# Substitutions in a minibinder against an allene oxide cyclase barrel-like protein

The target was an allene oxide cyclase barrel-like domain-containing protein from Actinomycetes, or possibly one domain of it: MHTLLTAILLTVTAWVPAPSTPWDVPAGARCDFPVHAEPVVDEVKTRVLARYPDGSTKREAYVGDLVLAVTNTGTGETLDADLSGSALVEYQPGGTLTTNSTWYLIGPALFGFREGGGNRPRGIWVFDGVYTVAFGPDGYKTVTVHHGSERNLCTELA

The starting design was a 65-residue minibinder: MDEEKIKVLLKMIRMVLGDVKELEEELKEKYTISSYIALAKFLIIMGPDDEVTIEEAKEYLKKLK

Modelled complex:
Amino acid sequence: MHTLLTAILLTVTAWVPAPSTPWDVPAGARCDFPVHAEPVVDEVKTRVLARYPDGSTKREAYVGDLVLAVTNTGTGETLDADLSGSALVEYQPGGTLTTNSTWYLIGPALFGFREGGGNRPRGIWVFDGVYTVAFGPDGYKTVTVHHGSERNLCTELA
Amino acid sequence: MDEEKIKVLLKMIRMVLGDVKELEEELKEKYTISSYIALAKFLIIMGPDDEVTIEEAKEYLKKLK
């Protein structure tokens, strides 16, 4: 097994598929209504770019096409969100995708904010352009849009 | 030119290419924010697979002009 995996990695690209799973949030959690999201295009892949001496991930990339169908399940209204942005994630030691990490993004991506969860109001936010999302030790997210735009899908689906 | 935007884009370039002081000086002197964005996106997508060099990054920038 180990030898075969090593040989495969040497003859194939270093990218690994990283598909999104469908998700649901109840009314109040992000929007005033319940929301369902599921991928309709998902070619997202990831690659580790650097590791700490203990082998944990220090830096990784996410790329590839992603389109989510996002539905207000209270009304049935649906929109397709293009989320095909590219990201570099840099971890502090022991960090995760949503704690003690910073995402550097170009292009569209989606981040959900619970009440008090970050420096944006509760919502389902799509950012586009050049921006960062920094996650604190408790998951508090700080978004800085350096170039580009932001929109709240709760407003569009209401 | 917005220095905050440039700093973030240079950080992203360094995350892929490493510390490339020569390239950074060229970017500041000759190119616009759109070129920084295009280079950073190219490096994130293509850089890891091809182990893009400083010279290849410069060649890409020339094609954008």

The site lay mostly on the target's strands. Hydrophobic L88, Y104, I106 and V130 formed its core, alongside polar R47, R59, E90, H146 and H147. The binder covered it with helix 1, helix 3 and the following loop. All structures and binding effects here came from computation rather than experiment.

## 1. I45K

Computed binding went up sharply with I45K. In binder helix 3, I45 had only grazed target W15, V63 and S86, whereas lysine settled against V63. The binder's M46 backbone and K5 gained hydrogen bonds to target R47 and H147, respectively, although D49 lost its salt bridge to R47.

Lysine suits a helix better than beta-branched isoleucine and is more flexible, which may have helped the binder seat itself. This became the working design.

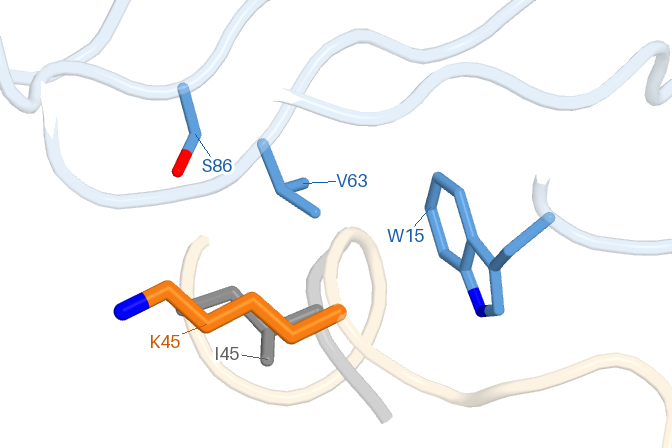
I45K with target W15, V63 and S86, showing the old side chain in gray, the new one in orange and target residues in blue. The close-ups each come from a single predicted structure, whose polar contacts are dashed; the discussion ignores those that don't recur across predictions.

## 2. K5A and L33 in place of I33

K5A with I33L outperformed the working design in silico. In helix 1, alanine gave up lysine's contacts with target H147, kept H146 and added V130. In helix 3, leucine reached H147, where isoleucine had made no lasting contact. Binder V8 and L9 also picked up target V130 and I106, respectively.

Closer nonpolar packing plausibly outweighed the lost hydrogen bond, though neither substitution was tested alone. Both were kept.

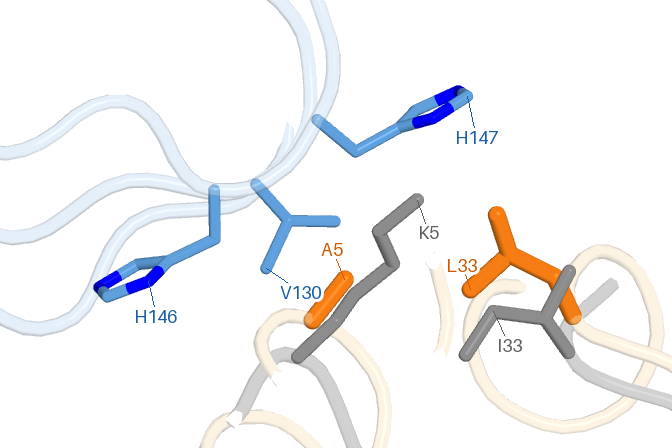
K5A and I33L with target V130, H146 and H147.

## 3. A40I and K45V

The predicted effect of A40I with K45V, both in helix 3, was strongly negative. I40 pressed against target I106, which alanine had only brushed, while V45 lost target V63. Binder L9, M12 and I44 lost their respective contacts with target I106, L105 and S86.

Extra bulk at 40 may have displaced its neighbors, or renewed beta branching at 45 may have hurt. The pair was dropped.

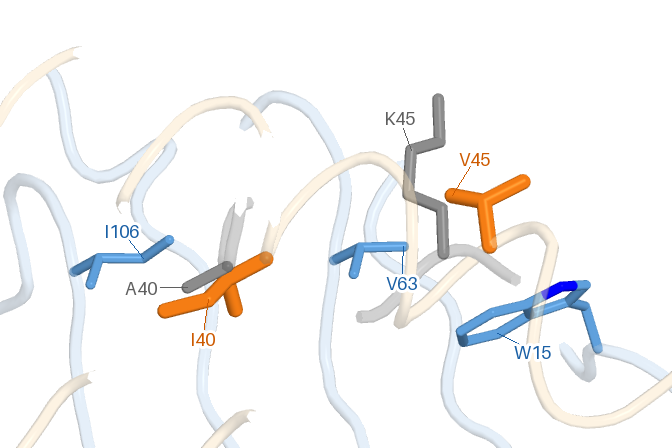
K45V and A40I with target W15, V63 and I106.

## 4. S34E and A38K

S34E with A38K left computed binding about level. Neither helix 3 position engaged the target steadily before or after, so the new charges apparently had no partner across the interface. The working design stayed as it was.

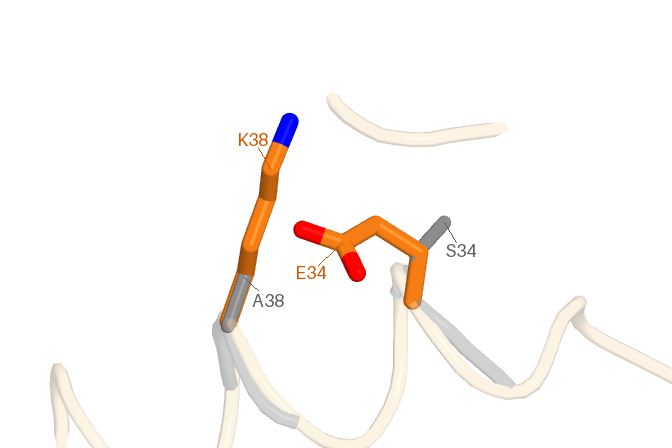
S34E and A38K, with no target residue near enough to draw.

## 5. D2T and I44F

With D2T and I44F, computed binding fell steeply. In helix 1, threonine lost aspartate's glancing contact with target H147. In helix 3, phenylalanine kept isoleucine's contacts with target S86 and L88 and added I106. These contacts did not explain the loss, and neither substitution was retained.

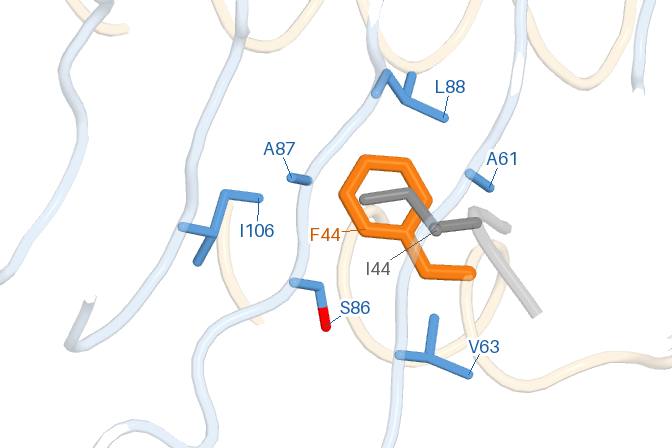
I44F with target residues including S86, L88 and I106.

## 6. L33V

L33V underperformed in silico. Valine no longer reached target H147, binder A5 lost target V130, and the hydrogen bond from binder M46 to target R47 disappeared.

Isoleucine had also failed to hold H147, suggesting that leucine, which branches farther from the backbone, had the shape to reach the ring. L33 stayed.

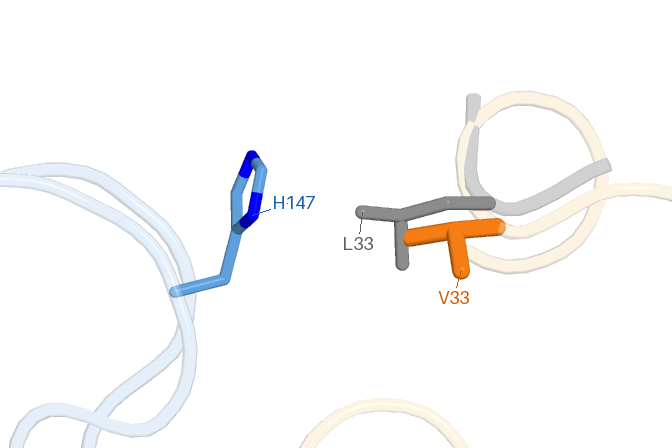
L33V with target H147.

## 7. M15Y

M15Y had a large negative predicted effect. Methionine in helix 1 had rested against target R59, L88, E90 and Y104. Tyrosine kept those neighbors and formed a hydrogen bond to E90, but binder K11 lost its salt bridge to that glutamate. Binder M12 and V16 also lost target L105 and L88, respectively.

The rigid ring probably disturbed an arrangement that flexible methionine accommodated, so that the new hydrogen bond came at its neighbors' expense. M15 was retained.

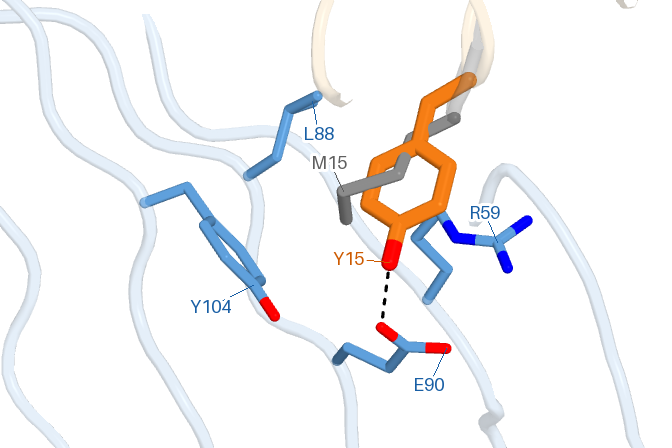
M15Y with target R59, L88, E90 and Y104.

## 8. E25K and K30N

Computed binding went up with E25K and K30N. Both sat in helix 2, without steady target contacts before or after, so the interface offered no explanation. An indirect effect on the binder's charge distribution or fold was possible. Both joined the working design.

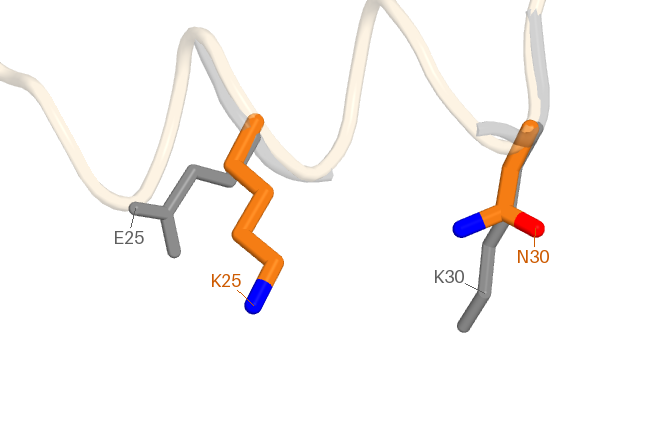
E25K and K30N, with no target residue close enough to show.

## 9. V16I and K45I

The combination of V16I and K45I underperformed in silico. Position 16 in helix 1 still met target L88, and position 45 still met target V63, so the contacts gave little away. The result agreed with step 1 in disfavoring isoleucine at 45, although V16I could have contributed. Both were discarded.

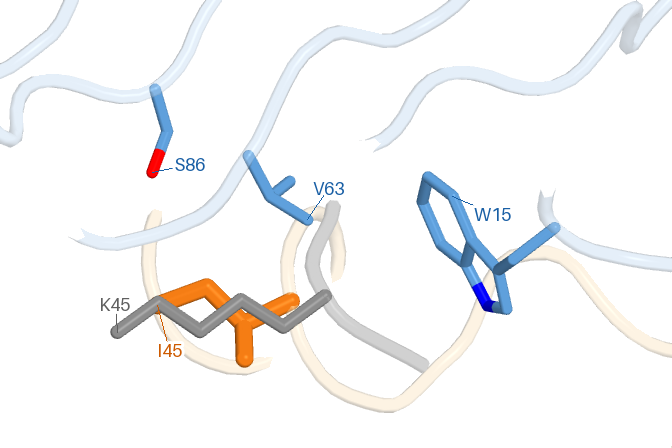
K45I with target W15, V63 and S86.

## 10. S35D and K45A

The predicted effect of S35D with K45A was roughly neutral. Position 35 in helix 3 stayed off the target, while alanine only skimmed target W15 and V63.

Unless S35D compensated, lysine's charge and packing were therefore dispensable. The gain in step 1 may have come mainly from removing isoleucine, since alanine and lysine are both unbranched and comfortable in helices. The working design kept S35 and K45.

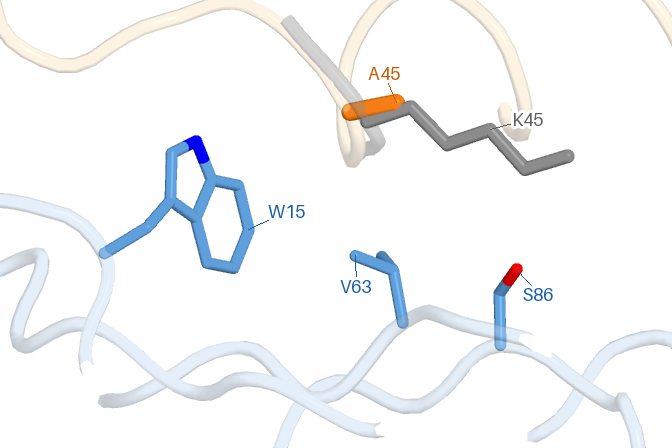
K45A with target W15, V63 and S86.

## 11. V8P and D49I

V8P with D49I sent computed binding far down. In helix 1, valine had touched target V130, T132 and H146, but proline kept only H146. In the loop, isoleucine lost aspartate's salt bridge to target R47.

Proline lacks the backbone NH that a helix needs, and isoleucine cannot pair with arginine's charge, so either could have been responsible. Neither was carried forward.

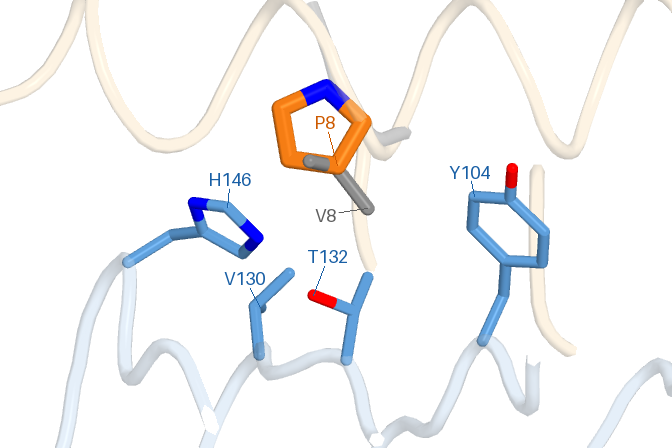
V8P with target Y104, V130, T132 and H146.

## 12. V8H and V16Y

V8H with V16Y underperformed by a wide margin in silico. Histidine kept valine's partners and added target Y104 and a hydrogen bond to H146. Tyrosine, however, left target L88 and only grazed L49. Along helix 1, binder A5, K11 and M12 lost their links to target V130, E90 and L105, respectively.

Larger side chains on the same face may have shifted the helix. The pair was rejected.

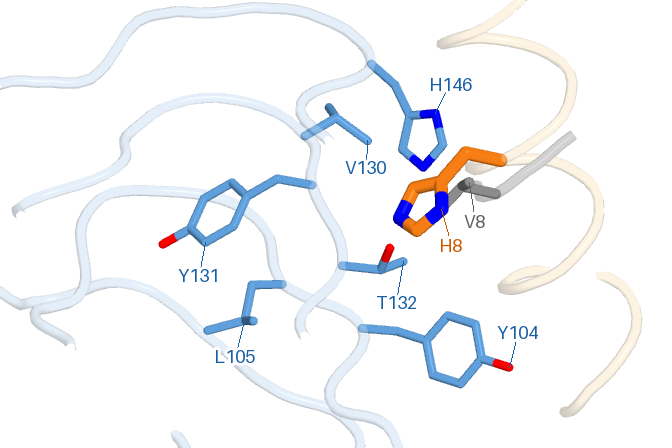
V8H with target residues including Y104, V130, T132 and H146.

## 13. A38K

On its own, A38K made little difference to computed binding. As in step 4, neither residue made a lasting target contact, suggesting a tolerant position outside the interface. A38 remained.

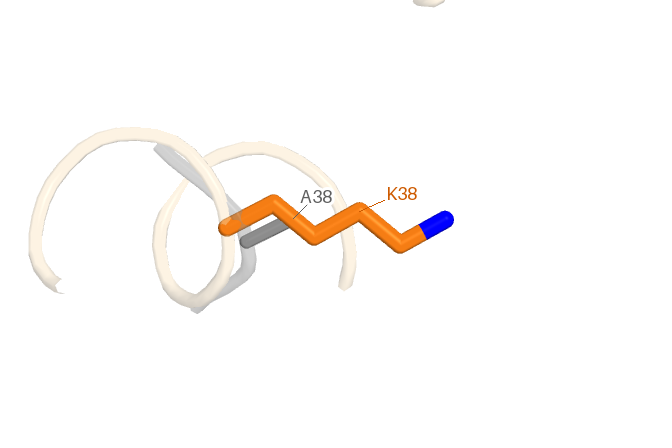
A38K, with no target residue within drawing range.

## 14. I44W

I44W performed about as well as the working design in silico. Tryptophan kept target S86 and L88, spread onto A61, V63, A87 and I106, and added a backbone hydrogen bond with S86. Helix 1 exchanged some partners, with binder M12 gaining target A87 but losing L88 and L105.

The gains and losses may have canceled. Since tryptophan fitted, size alone at 44 seemed unlikely to explain step 5. I44 was kept.

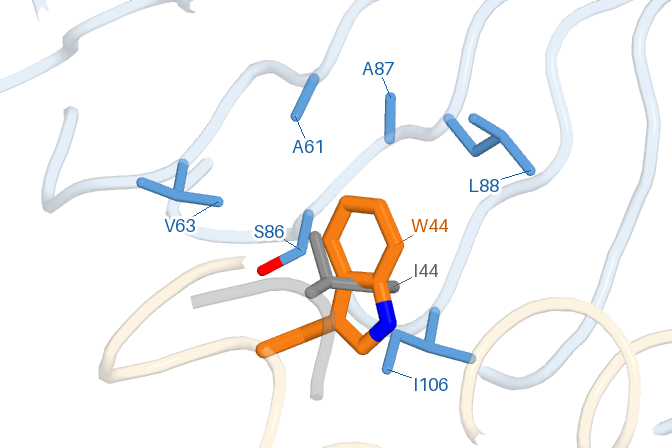
I44W with target A61, V63, S86, A87, L88 and I106.

## 15. V16P and I44V

V16P with I44V had a strongly negative predicted effect. Both original residues had leaned on target L88, but the variant could not be placed reliably, leaving its contacts unknown. Proline may have distorted helix 1, while the shorter valine may have reduced packing from helix 3. Neither was adopted.

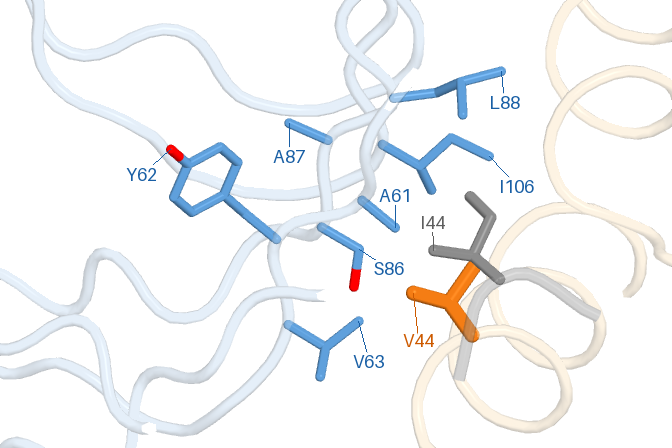
I44V with target residues including S86, L88 and I106.

## 16. L9F and M15W

Computed binding dropped sharply with L9F and M15W. L9 had covered target I106 and V130, and M15 had lain among target R59, L88, E90 and Y104. No trustworthy bound arrangement emerged for the variant. Crowding by rings on helix 1 would fit step 7, but remained a guess. The working design was unchanged.

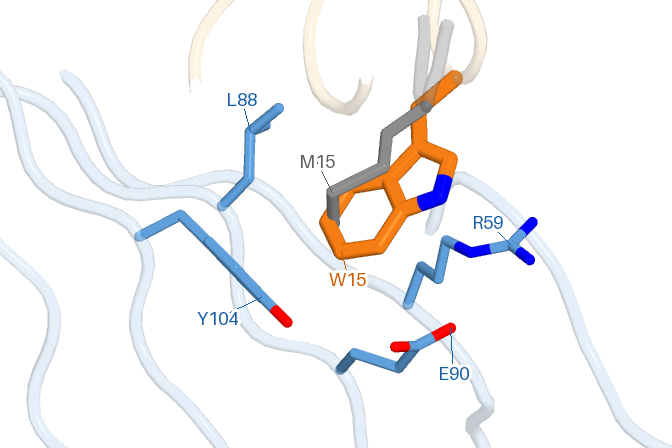
M15W with target R59, L88, E90 and Y104.

## The final design and what the target wanted

The best design came from step 8, carried K5A, E25K, K30N, I33L and I45K, and far outperformed the start in silico: MDEEAIKVLLKMIRMVLGDVKELEKELKENYTLSSYIALAKFLIKMGPDDEVTIEEAKEYLKKLK

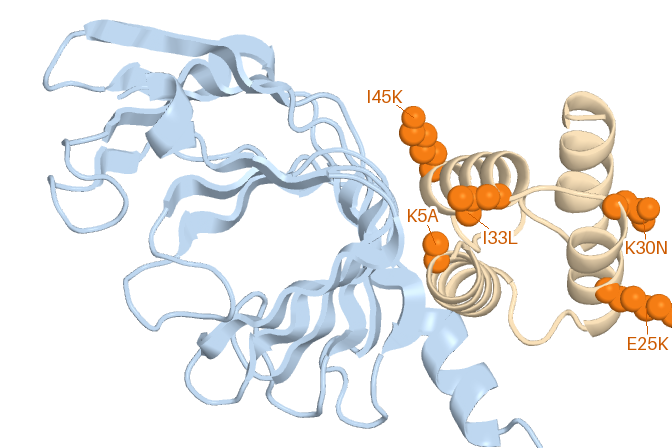
The final complex, with the target in pale blue, the binder in pale orange and side chains that differ from the start as orange spheres.

The predictions favored a mostly aliphatic binding face. In the confidently modeled final interface, binder V8, L9, M12, M15 and V16 on helix 1 joined I37, K41 and I44 on helix 3 to cover target L88, Y104, I106 and V130. Binder K11 and D49 added salt bridges to target E90 and R47.

The clearest preferences were flexible methionine at binder position 15, leucine at 33 to reach target H147, and an unbranched residue at 45, either lysine or apparently alanine. A5, K25 and N30 were favored only as members of pairs. Position 44 accepted isoleucine or tryptophan, and positions 34, 35 and 38 tolerated charge.

The predictions argued against beta branching at 33 and 45 and against rings at 15. Proline or aromatic residues elsewhere on helix 1's binding face, isoleucine at 40, phenylalanine at 44 and loss of the acid at 49 also looked risky, though each was tried only alongside another substitution.